# Substitutions in a minibinder against biotin carboxyl carrier protein

The starting binder covers a largely nonpolar, methionine-rich patch of loops and strands, edged by charged residues, on the biotin carboxyl carrier protein of acetyl-CoA carboxylase from Bacillaceae. All structures and binding outcomes here are computed, not measured.

Target sequence: MLNSKEIIEIITYVNGSTVDEVHYEHESFVVKVKNQNLNGERNNQDSSTEQVPSIVKERGQEDISPEPVKTTPDEESKTHTVTSPMVGMFYASPSPDDAVFVNVGDHVSEETVVCVLEAMKMFNDVQADVNGEIIDILVQNGDLVEFGQPLFKVKAE

Starting 78-residue binder: DYEGHFQRLDYLHELAKEDAQRALELLERFARYNGFDDEFFASGDARRMADKVQPIWQLFSRAQLKRFFAFYLRVYGR

Here is the predicted structure of the unmutated complex.
Amino acid sequence: MLNSKEIIEIITYVNGSTVDEVHYEHESFVVKVKNQNLNGERNNQDSSTEQVPSIVKERGQEDISPEPVKTTPDEESKTHTVTSPMVGMFYASPSPDDAVFVNVGDHVSEETVVCVLEAMKMFNDVQADVNGEIIDILVQNGDLVEFGQPLFKVKAE
Amino acid sequence: DYEGHFQRLDYLHELAKEDAQRALELLERFARYNGFDDEFFASGDARRMADKVQPIWQLFSRAQLKRFFAFYLRVYGR
């Protein structure tokens, strides 16, 4: 298992290099470090190598089908974004050996703890504050987060 | 106790509003030369210091925050 000094060394090397992503796995512990500055915005990619896999369902401005299916009779309720109340380090679990608080697809309630933020050895739980389902997790374990930074997206009920 | 430290943090907060890079450099010196030990980190003064530092950090860019946290962990990370 990586200790905090080793994690810092990895972050330092990634921050000073052209590496876009580092992926480490050891037993049941997985760390991914991504360099935001080189995150592909500029290059675009791809482009011409294998276009096949990027069948774009993204720019979907061309909706292939009108949305007839609200047959899943649920409410497409509004999306709620859980933001960071402080600057600190994001932790997805109570400790490195524990399971994460939530995953995409999990149901949460207002009091559900979704992560812990740590600064200067002070730890603060962050609650979802809404009832709903986690749609997306926007940060990774060990990331430095800023005040107001989006952490989770929740499909509010 | 640490009241003079908290007054310097208040000054750094005001400085960061005008020159965040200079405030970052002074905050690093503050952390390096004050030699906080395990007894300090177990005290209520550590919580008060963390509360005084949050407004300063909120004025830093992400790069400045990464620099400070890397420095801080190197000096105080056990």

Binder helices 4 and 5 supply most contacts. Their V53, W57 and Y72 meet target M120, while Q54, W57, L65 and F69 gather around target V87. Each round modifies the parent sequence, the best design so far, which is replaced only when a variant improves on it.

## Round 1: R47->K

After R47->K, the binder is predicted to hold the target about as tightly as the parent sequence. The pose shifts, but lysine, also long and positively charged, rests against target M122 as arginine does.

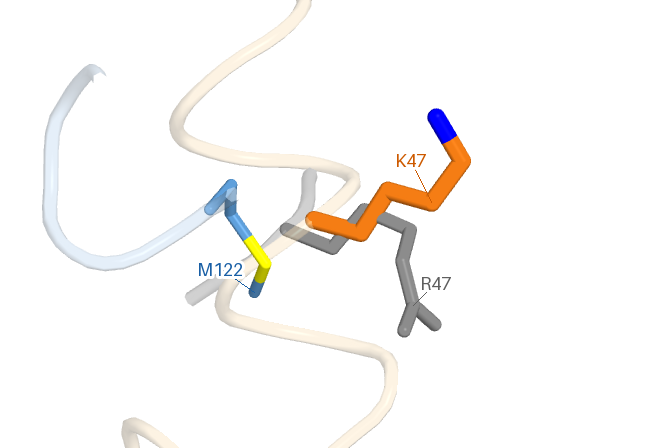
R47->K beside target M122, with the old side chain gray, the new one orange and target residues blue. Here and below, any dashes link polar atoms that lie close in one sampled model; only those that persist from model to model count as bonds in the text.

## Round 2: R47->V + F69->R

The pair R47->V + F69->R is predicted to fall far short of the parent sequence, and no reliable pose emerges. In the parent, R47 contacts target M122, and F69 covers target V87, G88, M89 and L144. Putting a charge on that nonpolar surface is plausibly costly, though neither substitution is isolated.

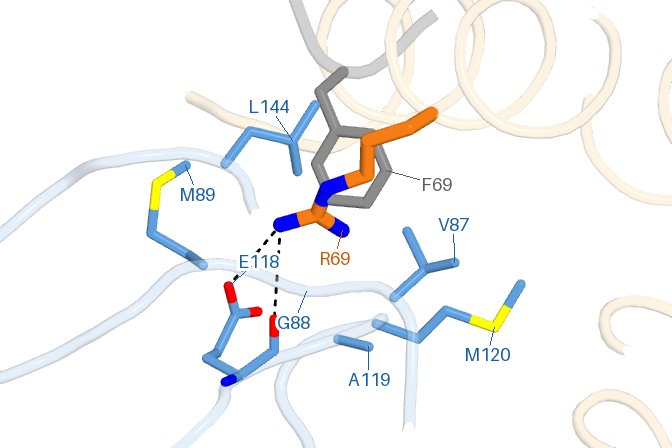
F69->R with target V87, G88, M89 and L144.

## Round 3: R47->Y + Y72->V

The R47->Y + Y72->V variant is expected to bind more loosely than the parent sequence. Its placement is uncertain. Valine may be too short to replace Y72 against target M120, or a rigid ring at binder position 47 may fit target M122 poorly.

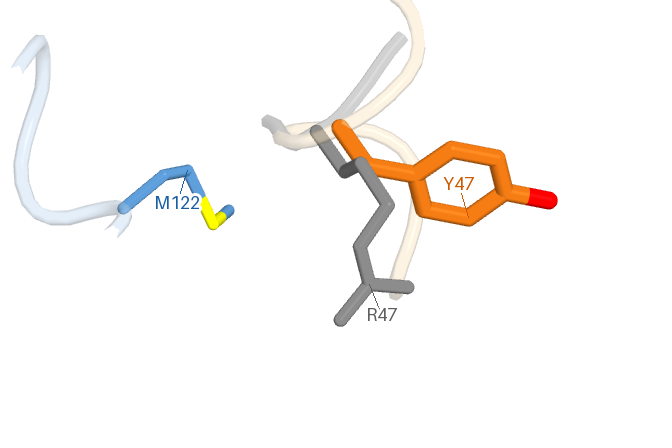
R47->Y near target M122, with the variant laid onto the parent's pose.

## Round 4: V53->I + L73->F

Grafting V53->I + L73->F onto the parent sequence leaves its predicted grip essentially unchanged. Isoleucine retains valine's nonpolar contact with target M120, and neither residue at binder position 73 steadily touches the target. The shifted pose separates binder R78 from the like-charged target K121, without evident net benefit.

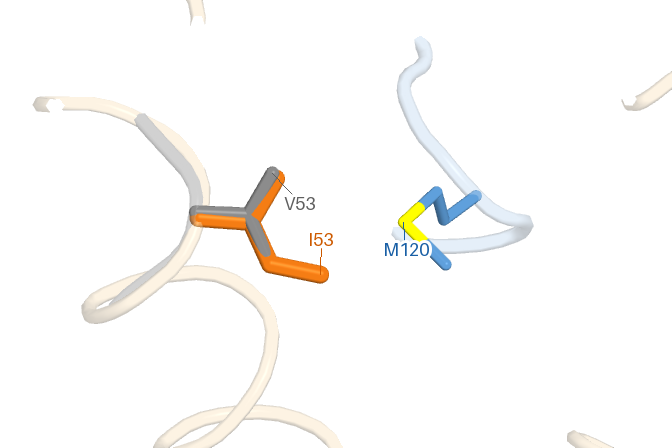
V53->I beside target M120, with the parent laid onto the new pose.

## Round 5: Q54->Y + Q58->R

After Q54->Y + Q58->R, the modelled hold is far looser than that of the parent sequence, with no dependable pose. Binder Q54 normally lies against target M86 and V87 and hydrogen-bonds to the V87 backbone, while Q58 meets target F147. Disturbing either site could explain the loss.

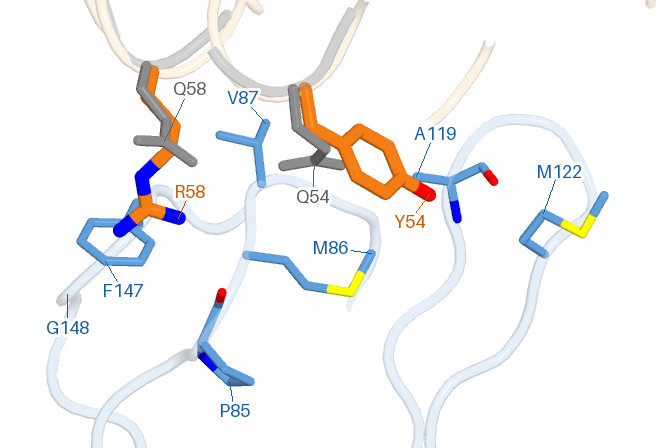
Q54->Y + Q58->R near target M86, V87 and F147, laid onto the parent's pose.

## Round 6: Q54->V

On its own, Q54->V underperforms the parent sequence in the prediction and cannot be placed with confidence. Valine's side chain is shorter and cannot hydrogen-bond to the target V87 backbone, suggesting that nonpolar packing alone does not replace glutamine here.

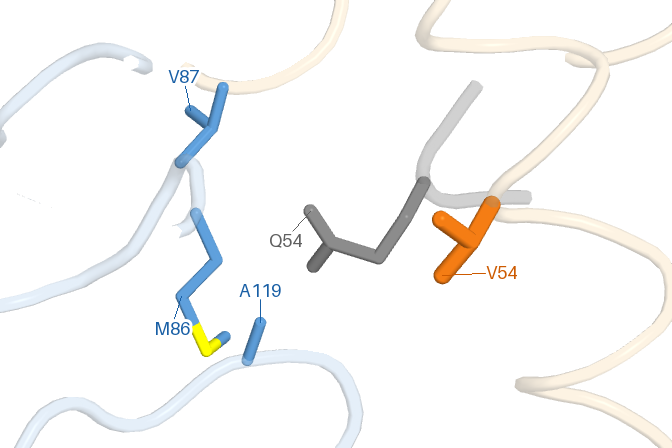
Q54->V with target M86, V87 and A119.

## Round 7: H13->R + R47->K

The H13->R + R47->K variant is expected to bind on par with the parent sequence. Binder position 13 has no persistent target contact before or after. K47 only grazes target M122 here, so arginine's closer packing appears dispensable.

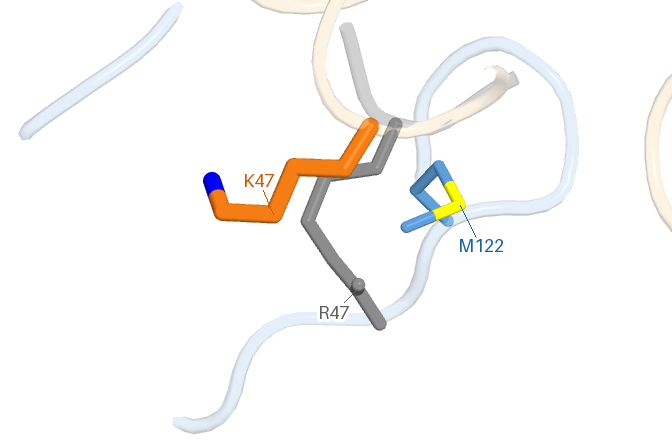
R47->K near target M122, with the parent laid onto the new pose.

## Round 8: A31->F + Y33->E

Introducing A31->F + Y33->E into helix 2 of the parent sequence improves its predicted grip. The pose shifts and F31 reaches target M120, which alanine does not; position 33 has no steady contact in either form. An aromatic ring against methionine is a plausible source of the gain, although E33 may contribute. Both substitutions carry forward.

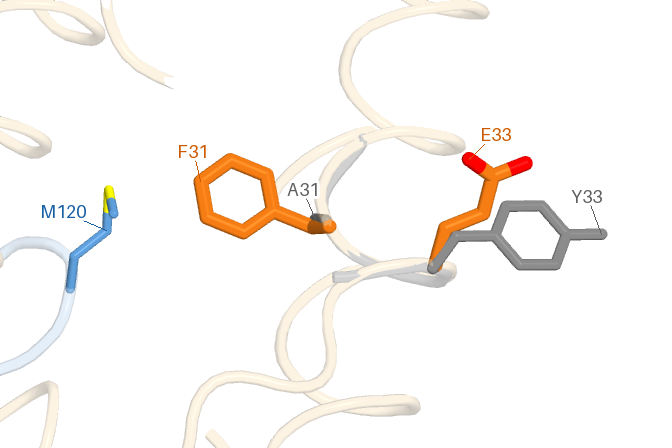
A31->F + Y33->E with target M120, the parent laid onto the new pose.

## Round 9: Q54->H + L73->F

After Q54->H + L73->F, the binder is predicted to hold far more loosely than the parent sequence, and its pose is unresolved. Since L73->F is tolerated in round 4, suspicion falls on histidine. Although polar, its ring may not reproduce glutamine's hydrogen-bond geometry at target V87.

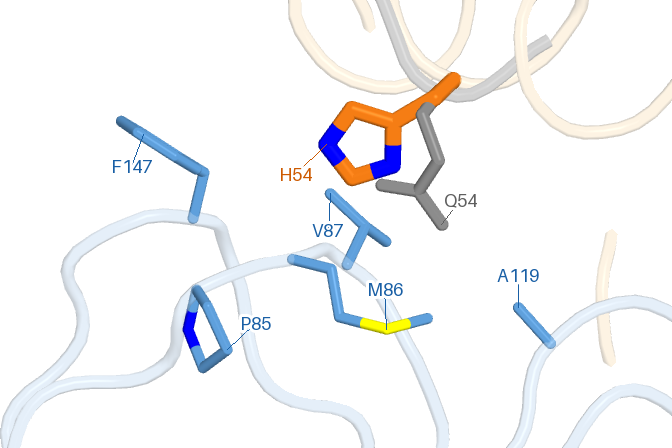
Q54->H with target M86, V87 and F147.

## Round 10: Y72->F

The single substitution Y72->F is predicted to outperform the parent sequence by a wide margin. Both rings contact target M120, but the pose shifts: binder A50 now meets M120 too, and binder Y76 gains a backbone hydrogen bond to target K121. Removing the hydroxyl may allow closer seating around the nonpolar methionine. This variant becomes the parent sequence.

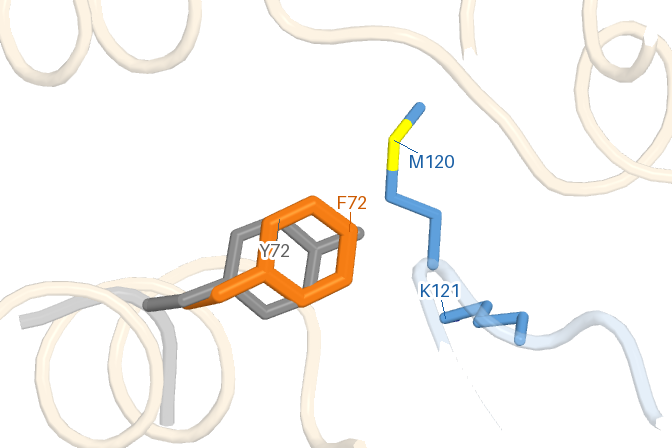
Y72->F with target M120 and K121.

## Round 11: R78->E

The R78->E variant has a computed affinity similar to that of the parent sequence. The binder's last residue loses a hydrogen bond to target Y91 and makes no lasting replacement, suggesting that this terminal contact contributes little.

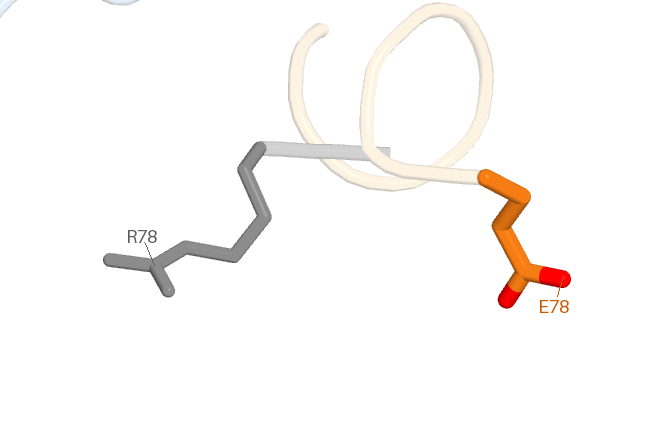
R78->E, with the parent laid onto the new pose and no target residue close enough to draw.

## Round 12: A42->R + A50->Y

Grafting A42->R + A50->Y onto the parent sequence loosens its modelled grip. Binder position 42 remains without steady contact. Y50 keeps alanine's contacts with target M120 and M122, adds M86 and A119, and hydrogen-bonds to N124. However, the pose shifts and binder R47 loses its own bond to target N124. The bulky ring may compromise the fit despite touching more surface.

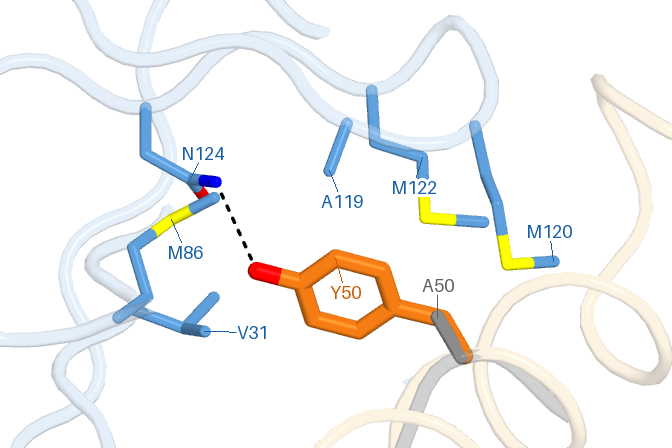
A50->Y among target M86, M120, M122 and N124, with the parent laid onto the new pose.

## Round 13: D38->W + Q54->I

After D38->W + Q54->I, predicted binding is far weaker than for the parent sequence, with no trustworthy pose. These nonpolar side chains can supply neither the D38 salt bridge to target K121 nor the Q54 hydrogen bond to target V87. Their separate effects are unresolved.

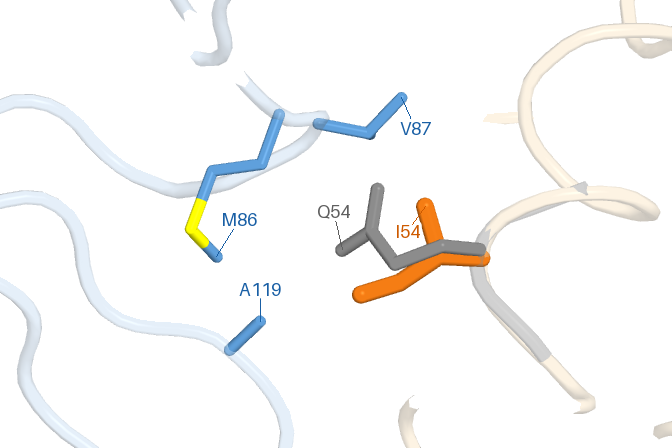
Q54->I near target M86, V87 and A119, laid onto the parent's pose.

## Round 14: Q54->W + R62->D

The pair Q54->W + R62->D is computed to trail the parent sequence by far and yields no reliable placement. Binder R62 forms a salt bridge with target E146 and hydrogen-bonds to target Q149 and the L144 backbone. Aspartate would probably repel E146, while tryptophan may crowd the site beside target V87.

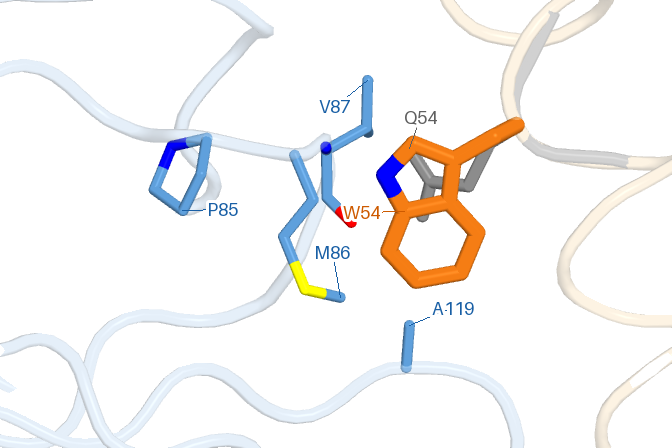
Q54->W near target P85, M86 and V87, laid onto the parent's pose.

## Round 15: R8->Y + P55->K

The R8->Y + P55->K variant is expected to bind more tightly than the parent sequence. Unlike arginine, Y8 settles against S4, I7 and I8 of the target's N-terminal helix. In the shifted pose, binder H5, Q7 and F30 also reach target I8, I11 and S4, respectively.

The ring probably suits this isoleucine-rich surface. Binder position 55 makes no steady contact either way, but removing proline could stabilize helix 4. Both substitutions carry forward.

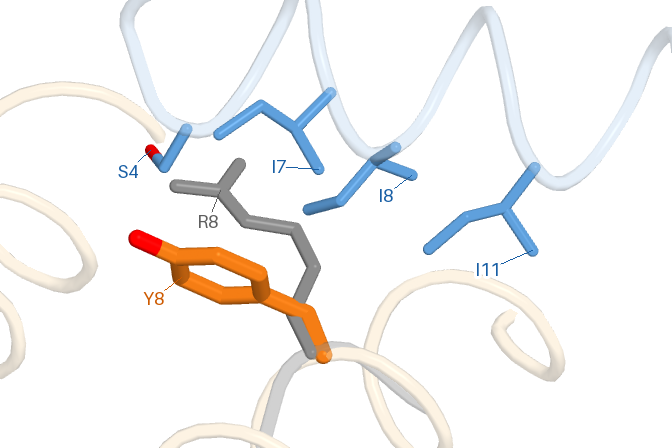
R8->Y with target S4, I7, I8 and I11, the parent laid onto the new pose.

## Round 16: Q7->F + D38->S

Adding Q7->F + D38->S to the parent sequence leaves its predicted grip about the same. Binder position 7 trades target I11 for I10 and V22, and position 38 loses its salt bridge to target K121. As the pose shifts, binder H5 leaves target I8, and binder Y8 leaves target S4 and I7. Gains and losses may cancel.

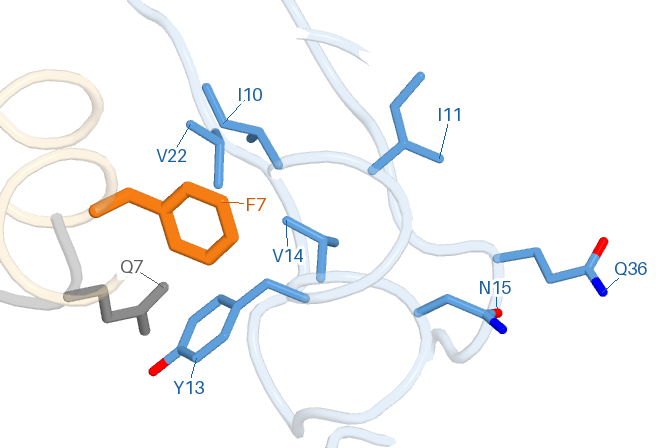
Q7->F with target I10, I11 and V22.

## Round 17: G4->A + W57->L

After G4->A + W57->L, the binder is modelled to hold about as tightly as the parent sequence. Binder A4 rests on target I8, I11 and T12, which glycine only brushes. The smaller L57 keeps target V87 but gives up A119 and M120, and binder N34 and A50 lose target K5 and M122, respectively. The added methyl group may offset these losses.

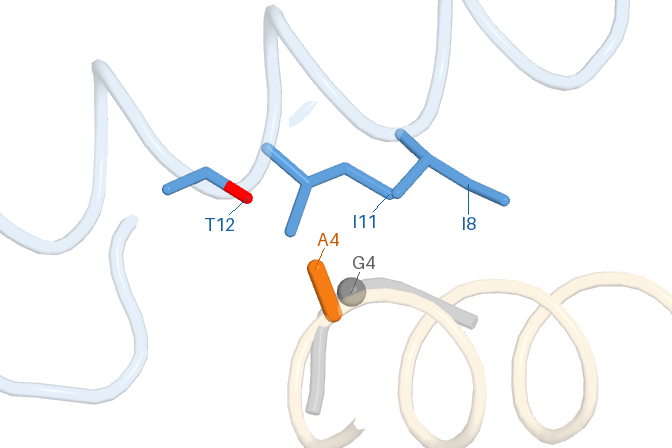
G4->A with target I8, I11 and T12.

## Final design and target preferences

The best design is the round 15 variant, carrying R8->Y + A31->F + Y33->E + P55->K + Y72->F. It is predicted to bind far better than the starting binder, with a confidently modelled interface.

Final sequence: DYEGHFQYLDYLHELAKEDAQRALELLERFFRENGFDDEFFASGDARRMADKVQKIWQLFSRAQLKRFFAFFLRVYGR

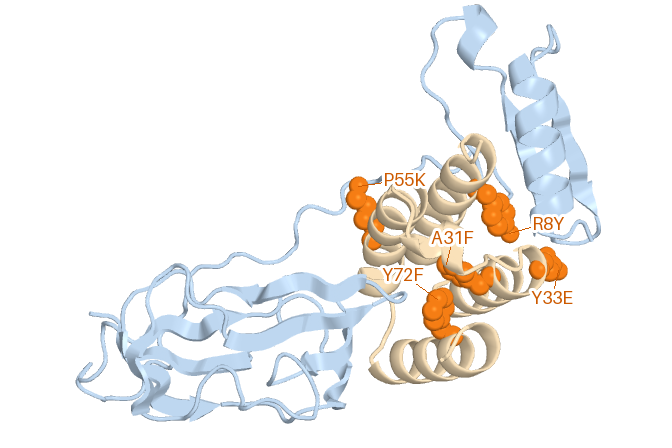
The final complex, with the target pale blue, the binder pale orange and side chains that differ from the start as orange spheres.

The predictions favor a nonpolar enclosure for target M120, built from binder F31, A50, V53, W57 and F72. Phenylalanine over tyrosine at position 72 is the only gain isolated to one substitution. Around target V87, they favor glutamine at binder position 54, since every variant replacing it fares worse. Nonpolar F69 and positively charged R62, which faces target E146, also appear worth keeping, though each is changed only within a pair. The target's N-terminal helix offers further surface, where binder Y8 and F30 provide aromatic packing and E33 and N34 hydrogen-bond to target S4.

Binder positions 47, 53 and 78 appear to tolerate lysine, isoleucine and glutamate, respectively. The predictions argue against replacing Q54 and, on evidence from paired substitutions, against bulk at position 50, negative charge at 62, positive charge at 69 and a small side chain at 72.